Engineer: The target is a putative pterin-4-alpha-carbinolamine dehydratase from Gammaproteobacteria.

Target sequence: MELEKMSCNDCQAGSPSISEGETDKLLQHIPLWTRGDHELGYMLTREFKFERFKDAFEFATKIANLADEQNHHPKIVTEWGKVSVFWWTHTISGLHINDFIMAAKTDVIAKSME

Starting nanobody, numbered sequentially along the chain: EVQLVESGGGLVQPGRSLTLSCAASGFTVSDRLMGWYRQAPGKQRELVAAITLVSTAYADSVKGRFTISRDNAKNSIYLQMNSLRPEDTALYYCALLTLYGLSVRDLEPEYWGQGTQVTVSS

Modelled complex:
């Protein structure tokens, strides 16, 4: 399974969430990401390190462009030394396959900037 | 085609209980973000309780007295209201929600029912 080559098919309401067993299997394809908990459910999260603050912002900008292209949007926190990225599906409290697709594409962007 | 129909409101004495029901159609409630809001006269609509696949959240003013629940077979959510007080008097709305951030304050109602009146008085 090559998640980074998939497109977000449908980020709309009504799509089912991914079970915990399926989550574990999908996380094996994006091993640097973790499932995090928040008050109302789950999200995928990863931190990315950068020496220069402007490179952190460039990374965040590339993710923003990706999000608009795929119509699936994250939370991004840009700080000196790191960028934290969070993916979740806004209409459900669990994770959707699109969250895993976007995490994989985020990894591709990060690798292109190494 | 999304519809939310609340029922179960009424006039009740302080200290008593009521159960509100919200029947949903046009979608399946099972893993959706849903909640109850209320609006007292002259006040803004406020979140009372929210339910997700894995958790619930409550306004501080109702914690320990109110319980939100989901029945997937009936495609419905409920609000059990115990130890009712005059301050609980309000029009109660069921809502289908979207979470725009990672916190309860980032919940936004997208669809509403018509509301059901709860009046707590002697």
């Amino acid at each position: 399974m090559e998640l980074e080559k998939m497109s977000c098919n449908d980020c709309q309401a009504g799509s089912p969430s991914i079970s915990e067993g399926e989550t574990d299997k999908l996380l094996q394809h994006i091993p640097l990401w973790t499932r995090g908990d928040h008050e109302l459910g789950y999200m995928l999260t990863r931190e990315f390190k950068f020496e220069r603050f402007k490179d952190a912002f460039e990374f965040a900008t590339k993710i923003a462009n990706l999000a608009d292209e795929q119509n699936h949007h994250p939370k991004i926190v840009t700080e000196w030394g790191k960028v934290s990225v969070f993916w979740w599906t806004h209409t459900i409290s669990g994770l959707h396959i699109n969250d895993f697709i976007m995490a994989a594409k985020t990894d591709v962007i990060a690798k292109s900037m190494e | 085609e999304v519809q939310l129909v609340e029922s179960g409101g009424g006039l009740v004495q302080p200290g008593r209980s009521l159960t509100l029901s919200c029947a949903a159609s046009g979608f399946t409630v099972s893993d959706r973000l849903m909640g109850w809001y209320r609006q007292a006269p002259g006040k803004q609509r406020e979140l009372v309780a929210a339910i997700t696949l894995v958790s619930t959240a409550y306004a501080d003013s109702v914690k320990g007295r109110f319980t939100i629940s989901r029945d997937n077979a009936k495609n419905s959510i409920y609000l059990q209201m115990n130890s009712l007080r005059p301050e609980d008097t309000a029009l109660y709305y069921c809502a289908l929600l979207t979470l725009y951030g990672l916190s309860v304050r980032d919940l936004e109602p997208e669809y509403w029912g018509q509301g059901t009146q709860v009046t707590v008085s002697s």

Analyst: All structures and binding outcomes here are computed predictions, not measurements.

Engineer: Is Arg32Met + Ser55Arg in the binder deleterious to binding?

Analyst: No, it is predicted to be advantageous, and becomes the parent for further replacements. In CDR2, Ser55 hydrogen-bonds to the target's Glu39 backbone, whereas the longer, positive arginine forms a salt bridge with target Asp37 and lies against Leu40 and Gly41. In CDR1, position 32 trades a hydrogen bond to the target's Thr91 backbone for contact with its Ala13, while binder Leu33 gains a backbone bond to that threonine. The salt bridge plausibly helps, but neither replacement is isolated.

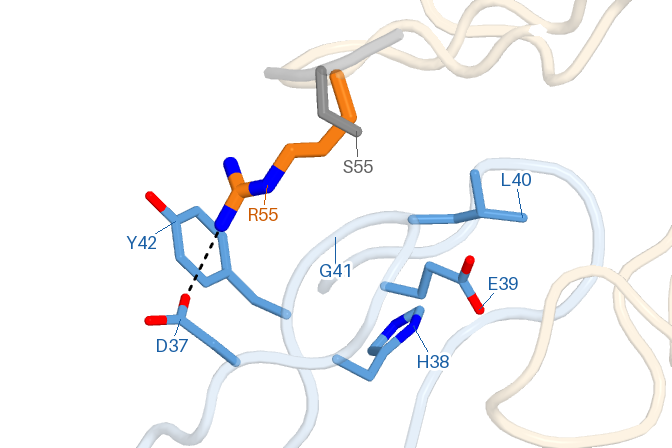
Ser55Arg beside target Asp37 through Tyr42, with the old side chain gray, the new one orange and target residues blue. The close-ups each come from a single predicted structure, whose polar contacts are dashed; a bond that most other predictions lack is treated as absent in the text.

Engineer: What verdict would you give Leu53Ala?

Analyst: Favourable; predicted binding goes up, and this becomes the parent. Leucine only grazes target Ser17, while alanine makes a backbone-to-backbone hydrogen bond with target Ile92. Removing bulk may let the main chains settle together.

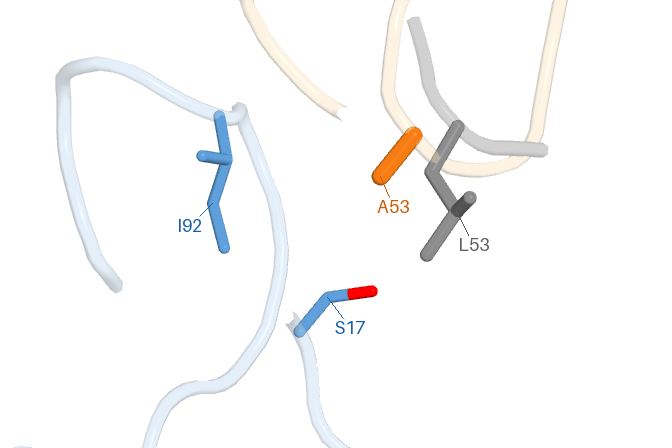
Leu53Ala with target Ser17 and Ile92.

Engineer: Can Asp31Glu + Leu107Tyr be regarded as beneficial?

Analyst: No, it is predicted to be highly detrimental. In the parent, Asp31 hydrogen-bonds to target Ser17, and Leu107 in CDR3 rests on target Leu40. Both replacements add size, which could spoil the fit, but the variant has no reliable pose to show this.

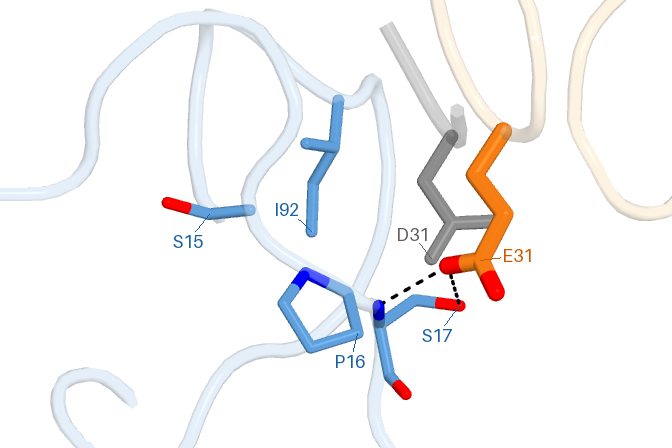
Asp31Glu with target Ser15, Pro16, Ser17 and Ile92.

Engineer: Does Thr52Ser + Thr98Val + Tyr100Arg bind more tightly than the parent?

Analyst: Yes, it is predicted to bind more tightly, and all three replacements carry forward. Ser52 keeps the hydrogen bond to the target's Leu40 backbone but sheds threonine's packing against Leu40 and Ser93. In CDR3, Val98 meets target His90 as threonine does, with a methyl in place of the hydroxyl. Either residue at 100 only skims target Trp88 and His90. Target Leu40 also gains contact with binder Ala57 and loses it with binder Leu99. These shifts single out no cause.

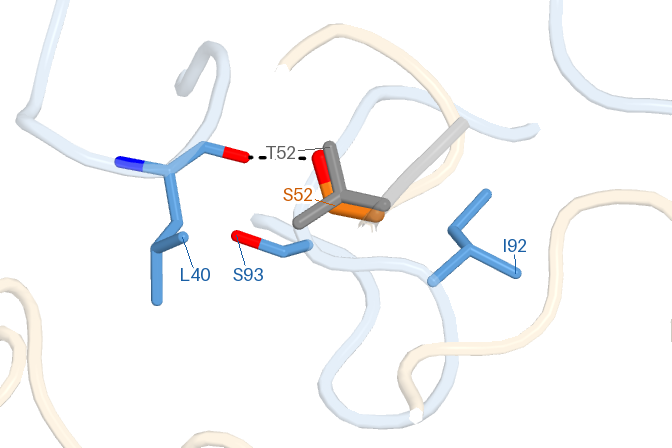
Thr52Ser with target Leu40, Ile92 and Ser93.

Engineer: Is Ser52Ile + Val104Ala deleterious?

Analyst: Yes, severely so in the prediction. Isoleucine lacks the hydroxyl that bonds to the target's Leu40 backbone, and alanine shortens a CDR3 side chain that covers target Glu39 and Leu40. Either loss could matter, though the variant cannot be placed with confidence.

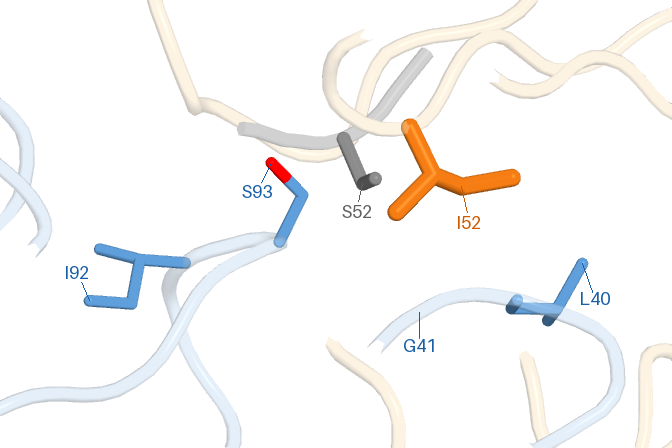
Ser52Ile with target Leu40, Gly41, Ile92 and Ser93.

Engineer: What is your verdict on Val98Leu + Leu102Val?

Analyst: Unfavourable; computed binding drops sharply. The parent's Leu102, in CDR3, reaches across target His38, Met43, Lys75, Phe86 and Trp88, while the shorter valine retains only His38 and Met43. Leu98 keeps target His90 and adds Thr91. Withdrawal from that largely hydrophobic patch seems the likelier cause, although the extra bulk at 98 may contribute.

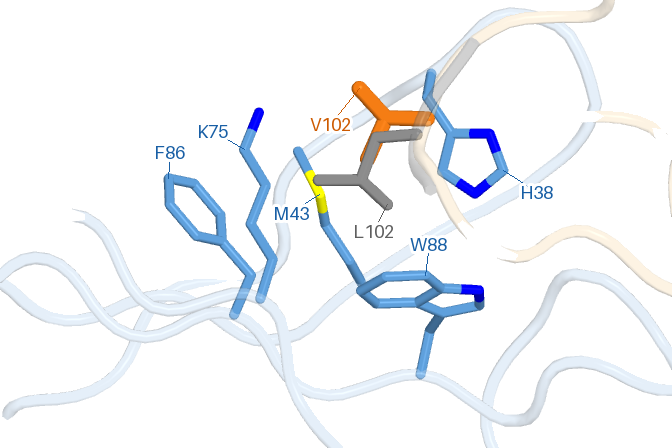
Leu102Val with target His38, Met43, Lys75, Phe86 and Trp88.

Engineer: Can Leu33Met + Leu99Ser + Arg100His be considered beneficial?

Analyst: No, it is modelled as strongly detrimental. Met33 preserves leucine's contacts and adds packing against target Leu40 and Thr91. Ser99 keeps the backbone bonds to target Trp88 and His90 and adds bonds through its hydroxyl. His100 merely brushes target Trp88, and binder Val98 loses target His90. Extra hydrogen bonds need not help, since polar groups must give up water to make them, but the responsible replacement is unclear.

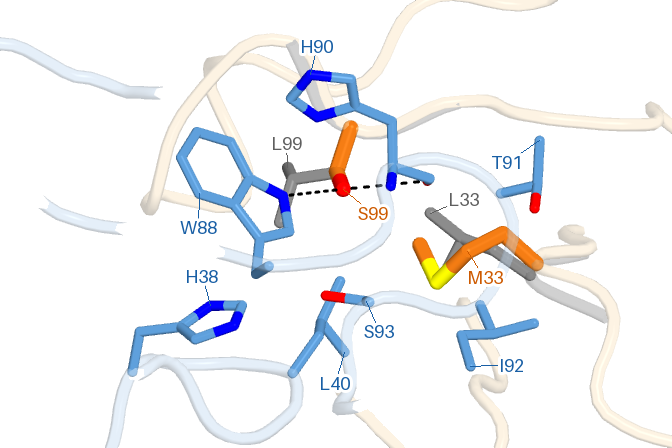
Leu33Met and Leu99Ser with target Leu40, Trp88 and His90 through Ser93.

Engineer: Does Arg100Tyr + Gly101Arg bind more tightly than the parent?

Analyst: No; predicted binding is much weaker. Tyrosine leans on target His90 more than arginine does, while position 101 stays at the fringe of target Trp88. Elsewhere, binder Ala53 loses its bond to target Ile92, and binder Leu102 loses target Lys75. Glycine may allow a CDR3 shape that arginine resists, though this pair cannot establish that.

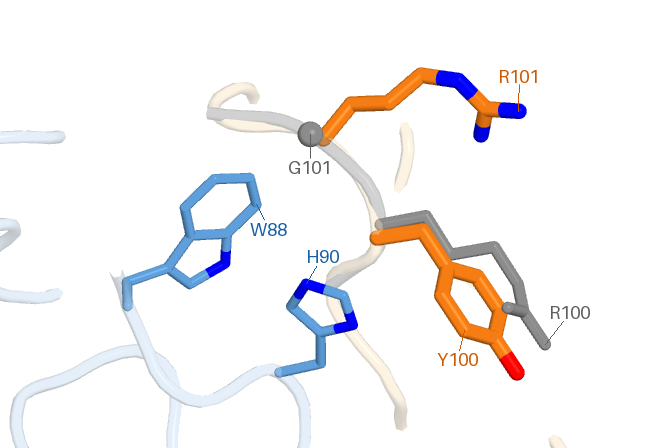
Arg100Tyr + Gly101Arg with target Trp88 and His90.

Engineer: Is Val54Gly + Arg55Ser deleterious to binding?

Analyst: Yes, the predicted loss is large, and no dependable pose emerges. Glycine removes the side chain that sits against target Gly41 and Tyr42, and serine cannot supply the salt bridge to target Asp37. Together they probably strip away much of CDR2's hold.

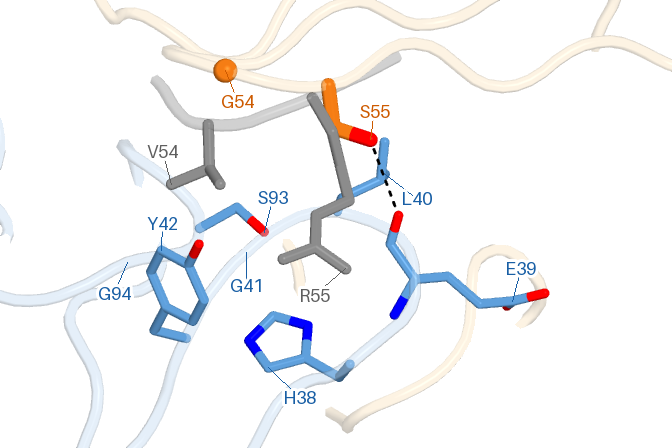
Val54Gly + Arg55Ser with target His38 through Tyr42, Ser93 and Gly94.

Engineer: How would you judge Leu99Thr?

Analyst: Unfavourable; modelled binding falls steeply. Threonine keeps the backbone pairing with target His90 and adds side-chain hydrogen bonds to it and target Trp88, but loses leucine's backbone bond to Trp88. In CDR2, Ala53 and Val54 lose their links to target Ile92 and Gly41, respectively. Together with the serine trial, this suggests that position 99 suits a larger nonpolar side chain better than a small polar one.

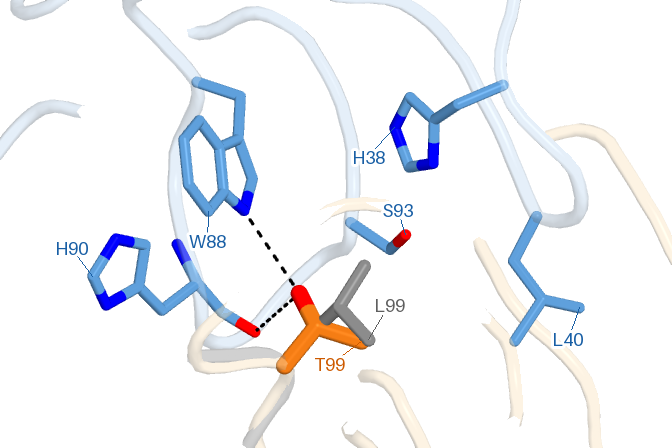
Leu99Thr with target His38, Leu40, Trp88, His90 and Ser93.

Engineer: Can Arg55Pro + Leu107Asp be regarded as beneficial?

Analyst: No, it is expected to be very detrimental. Proline removes the charge that pairs with target Asp37 and constrains the backbone, while aspartate puts a charge where leucine meets the nonpolar target Leu40. Both are plausible causes, but the variant's placement is too uncertain to read new contacts.

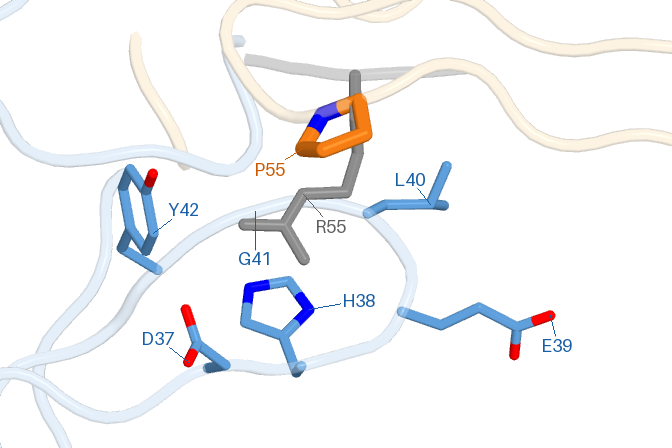
Arg55Pro, laid onto the parent's pose, with target Asp37 through Tyr42.

Engineer: Does Ser52Phe + Val98His + Val104Asn bind more tightly than the parent?

Analyst: No; computed binding is far weaker, with no trustworthy pose. A bulky ring replaces the serine bonded to the target's Leu40 backbone. More polar residues replace Val98, beside target His90, and Val104, beside target Glu39 and Leu40. Crowding and lost hydrophobic contact could both contribute.

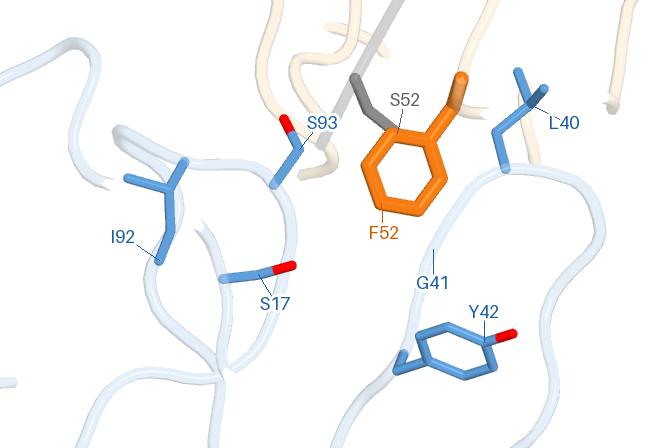
Ser52Phe with target Ser17, Leu40, Gly41, Tyr42, Ile92 and Ser93.

Engineer: Is Leu102Phe deleterious?

Analyst: No, it is predicted to be about neutral, so the parent keeps leucine. Phenylalanine covers the same target patch of His38, Met43, Lys75, Phe86 and Trp88, and adds a backbone bond with target Glu39. Either large hydrophobic residue appears to fill this site adequately.

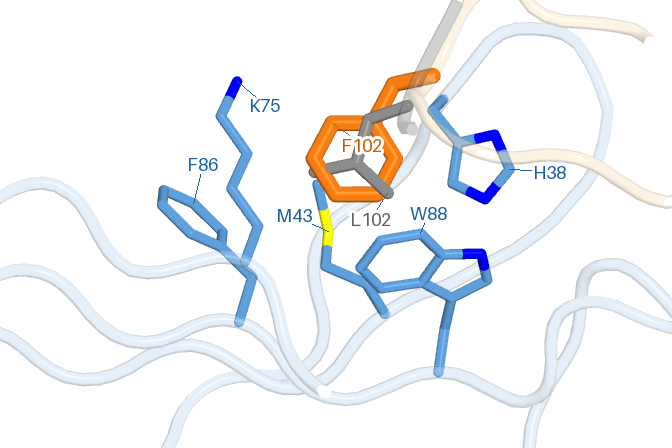
Leu102Phe with target His38, Met43, Lys75, Phe86 and Trp88.

Engineer: What verdict would you give Met32Glu?

Analyst: Unfavourable; predicted binding goes down a long way. Methionine scarcely meets target Thr91 and Ile92, and glutamate scarcely meets target Gly14 and Thr91, so direct contacts do not explain it. The effect may be indirect, as binder Ala53 loses its bond to target Ile92 and binder Leu102 slips off target Lys75.

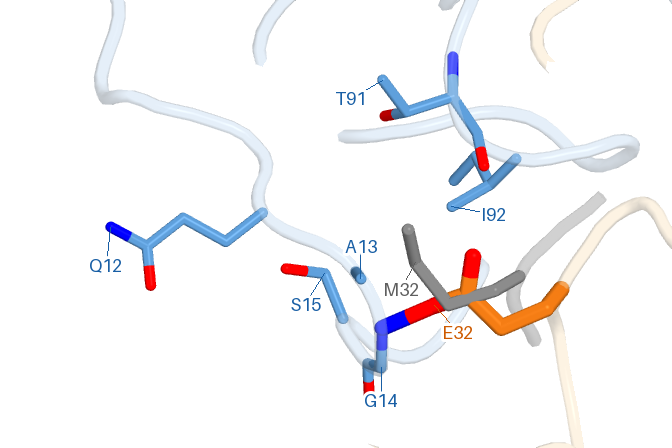
Met32Glu with target Gln12 through Ser15, Thr91 and Ile92.

Engineer: Can Ser52Gly + Arg55Ala be called beneficial?

Analyst: No, it is detrimental in the prediction. Glycine loses the bond to the target's Leu40 backbone and only grazes its Ile92. Alanine still touches target Leu40, but gives up the Asp37 salt bridge, the His38 backbone bond and the packing against Glu39 and Gly41. Those lost polar links probably matter, though each replacement's share is unknown.

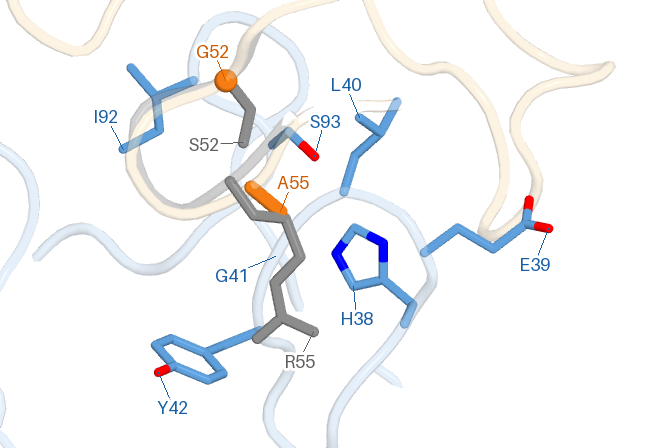
Ser52Gly + Arg55Ala with target His38 through Tyr42, Ile92 and Ser93.

Engineer: Does Leu33Ile bind more tightly than the parent?

Analyst: No; modelled binding is weaker. Isoleucine keeps the backbone bond to target Thr91 and the contacts with Ile92 and Ser93, and also presses against Thr91. However, binder Ala53 loses its bond to target Ile92, and binder Val54 loses target Gly41. Branching closer to the backbone may nudge the neighbouring CDR2 out of place.

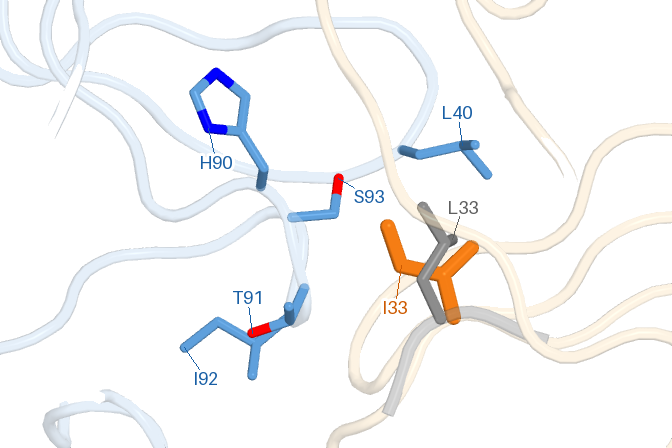
Leu33Ile with target Leu40 and His90 through Ser93.

Engineer: Which design comes out best overall?

Analyst: The one carrying Arg32Met + Thr52Ser + Leu53Ala + Ser55Arg + Thr98Val + Tyr100Arg. Its predicted binding is far better than the starting nanobody's, with moderate confidence in the modelled interface.

Its sequence: EVQLVESGGGLVQPGRSLTLSCAASGFTVSDMLMGWYRQAPGKQRELVAAISAVRTAYADSVKGRFTISRDNAKNSIYLQMNSLRPEDTALYYCALLVLRGLSVRDLEPEYWGQGTQVTVSS

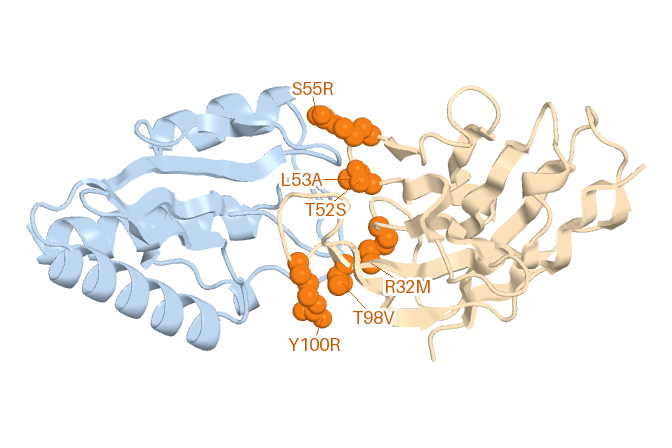
The whole final complex, with the target pale blue, the binder pale orange and side chains that differ from the start as orange spheres.

Engineer: What does this target want from a binder?

Analyst: The predictions favour backbone pairing surrounded by nonpolar packing. Binder Leu99, Leu33 and Ala53 pair with target His90, Thr91 and Ile92, respectively, and single replacements support leucine at 99 and 33 and the small alanine at 53. Binder position 102 suits leucine or phenylalanine, large enough to reach target Phe86 and Trp88.

Combined replacements give less direct support for the rest: Arg55 to pair with target Asp37, a small hydroxyl at 52 for the target's Leu40 backbone, and Asp31 for its Ser17. They also favour Val54 against target Tyr42, Val98 against target His90, and Val104 and Leu107 around target Leu40.

The predictions argue against glutamate at binder position 32, isoleucine at 33 and small polar residues at 99. More tentatively, they disfavour bulk at 52 or 101, a shorter side chain at 102, polarity at 104 or 107, and any loss of the arginine at 55.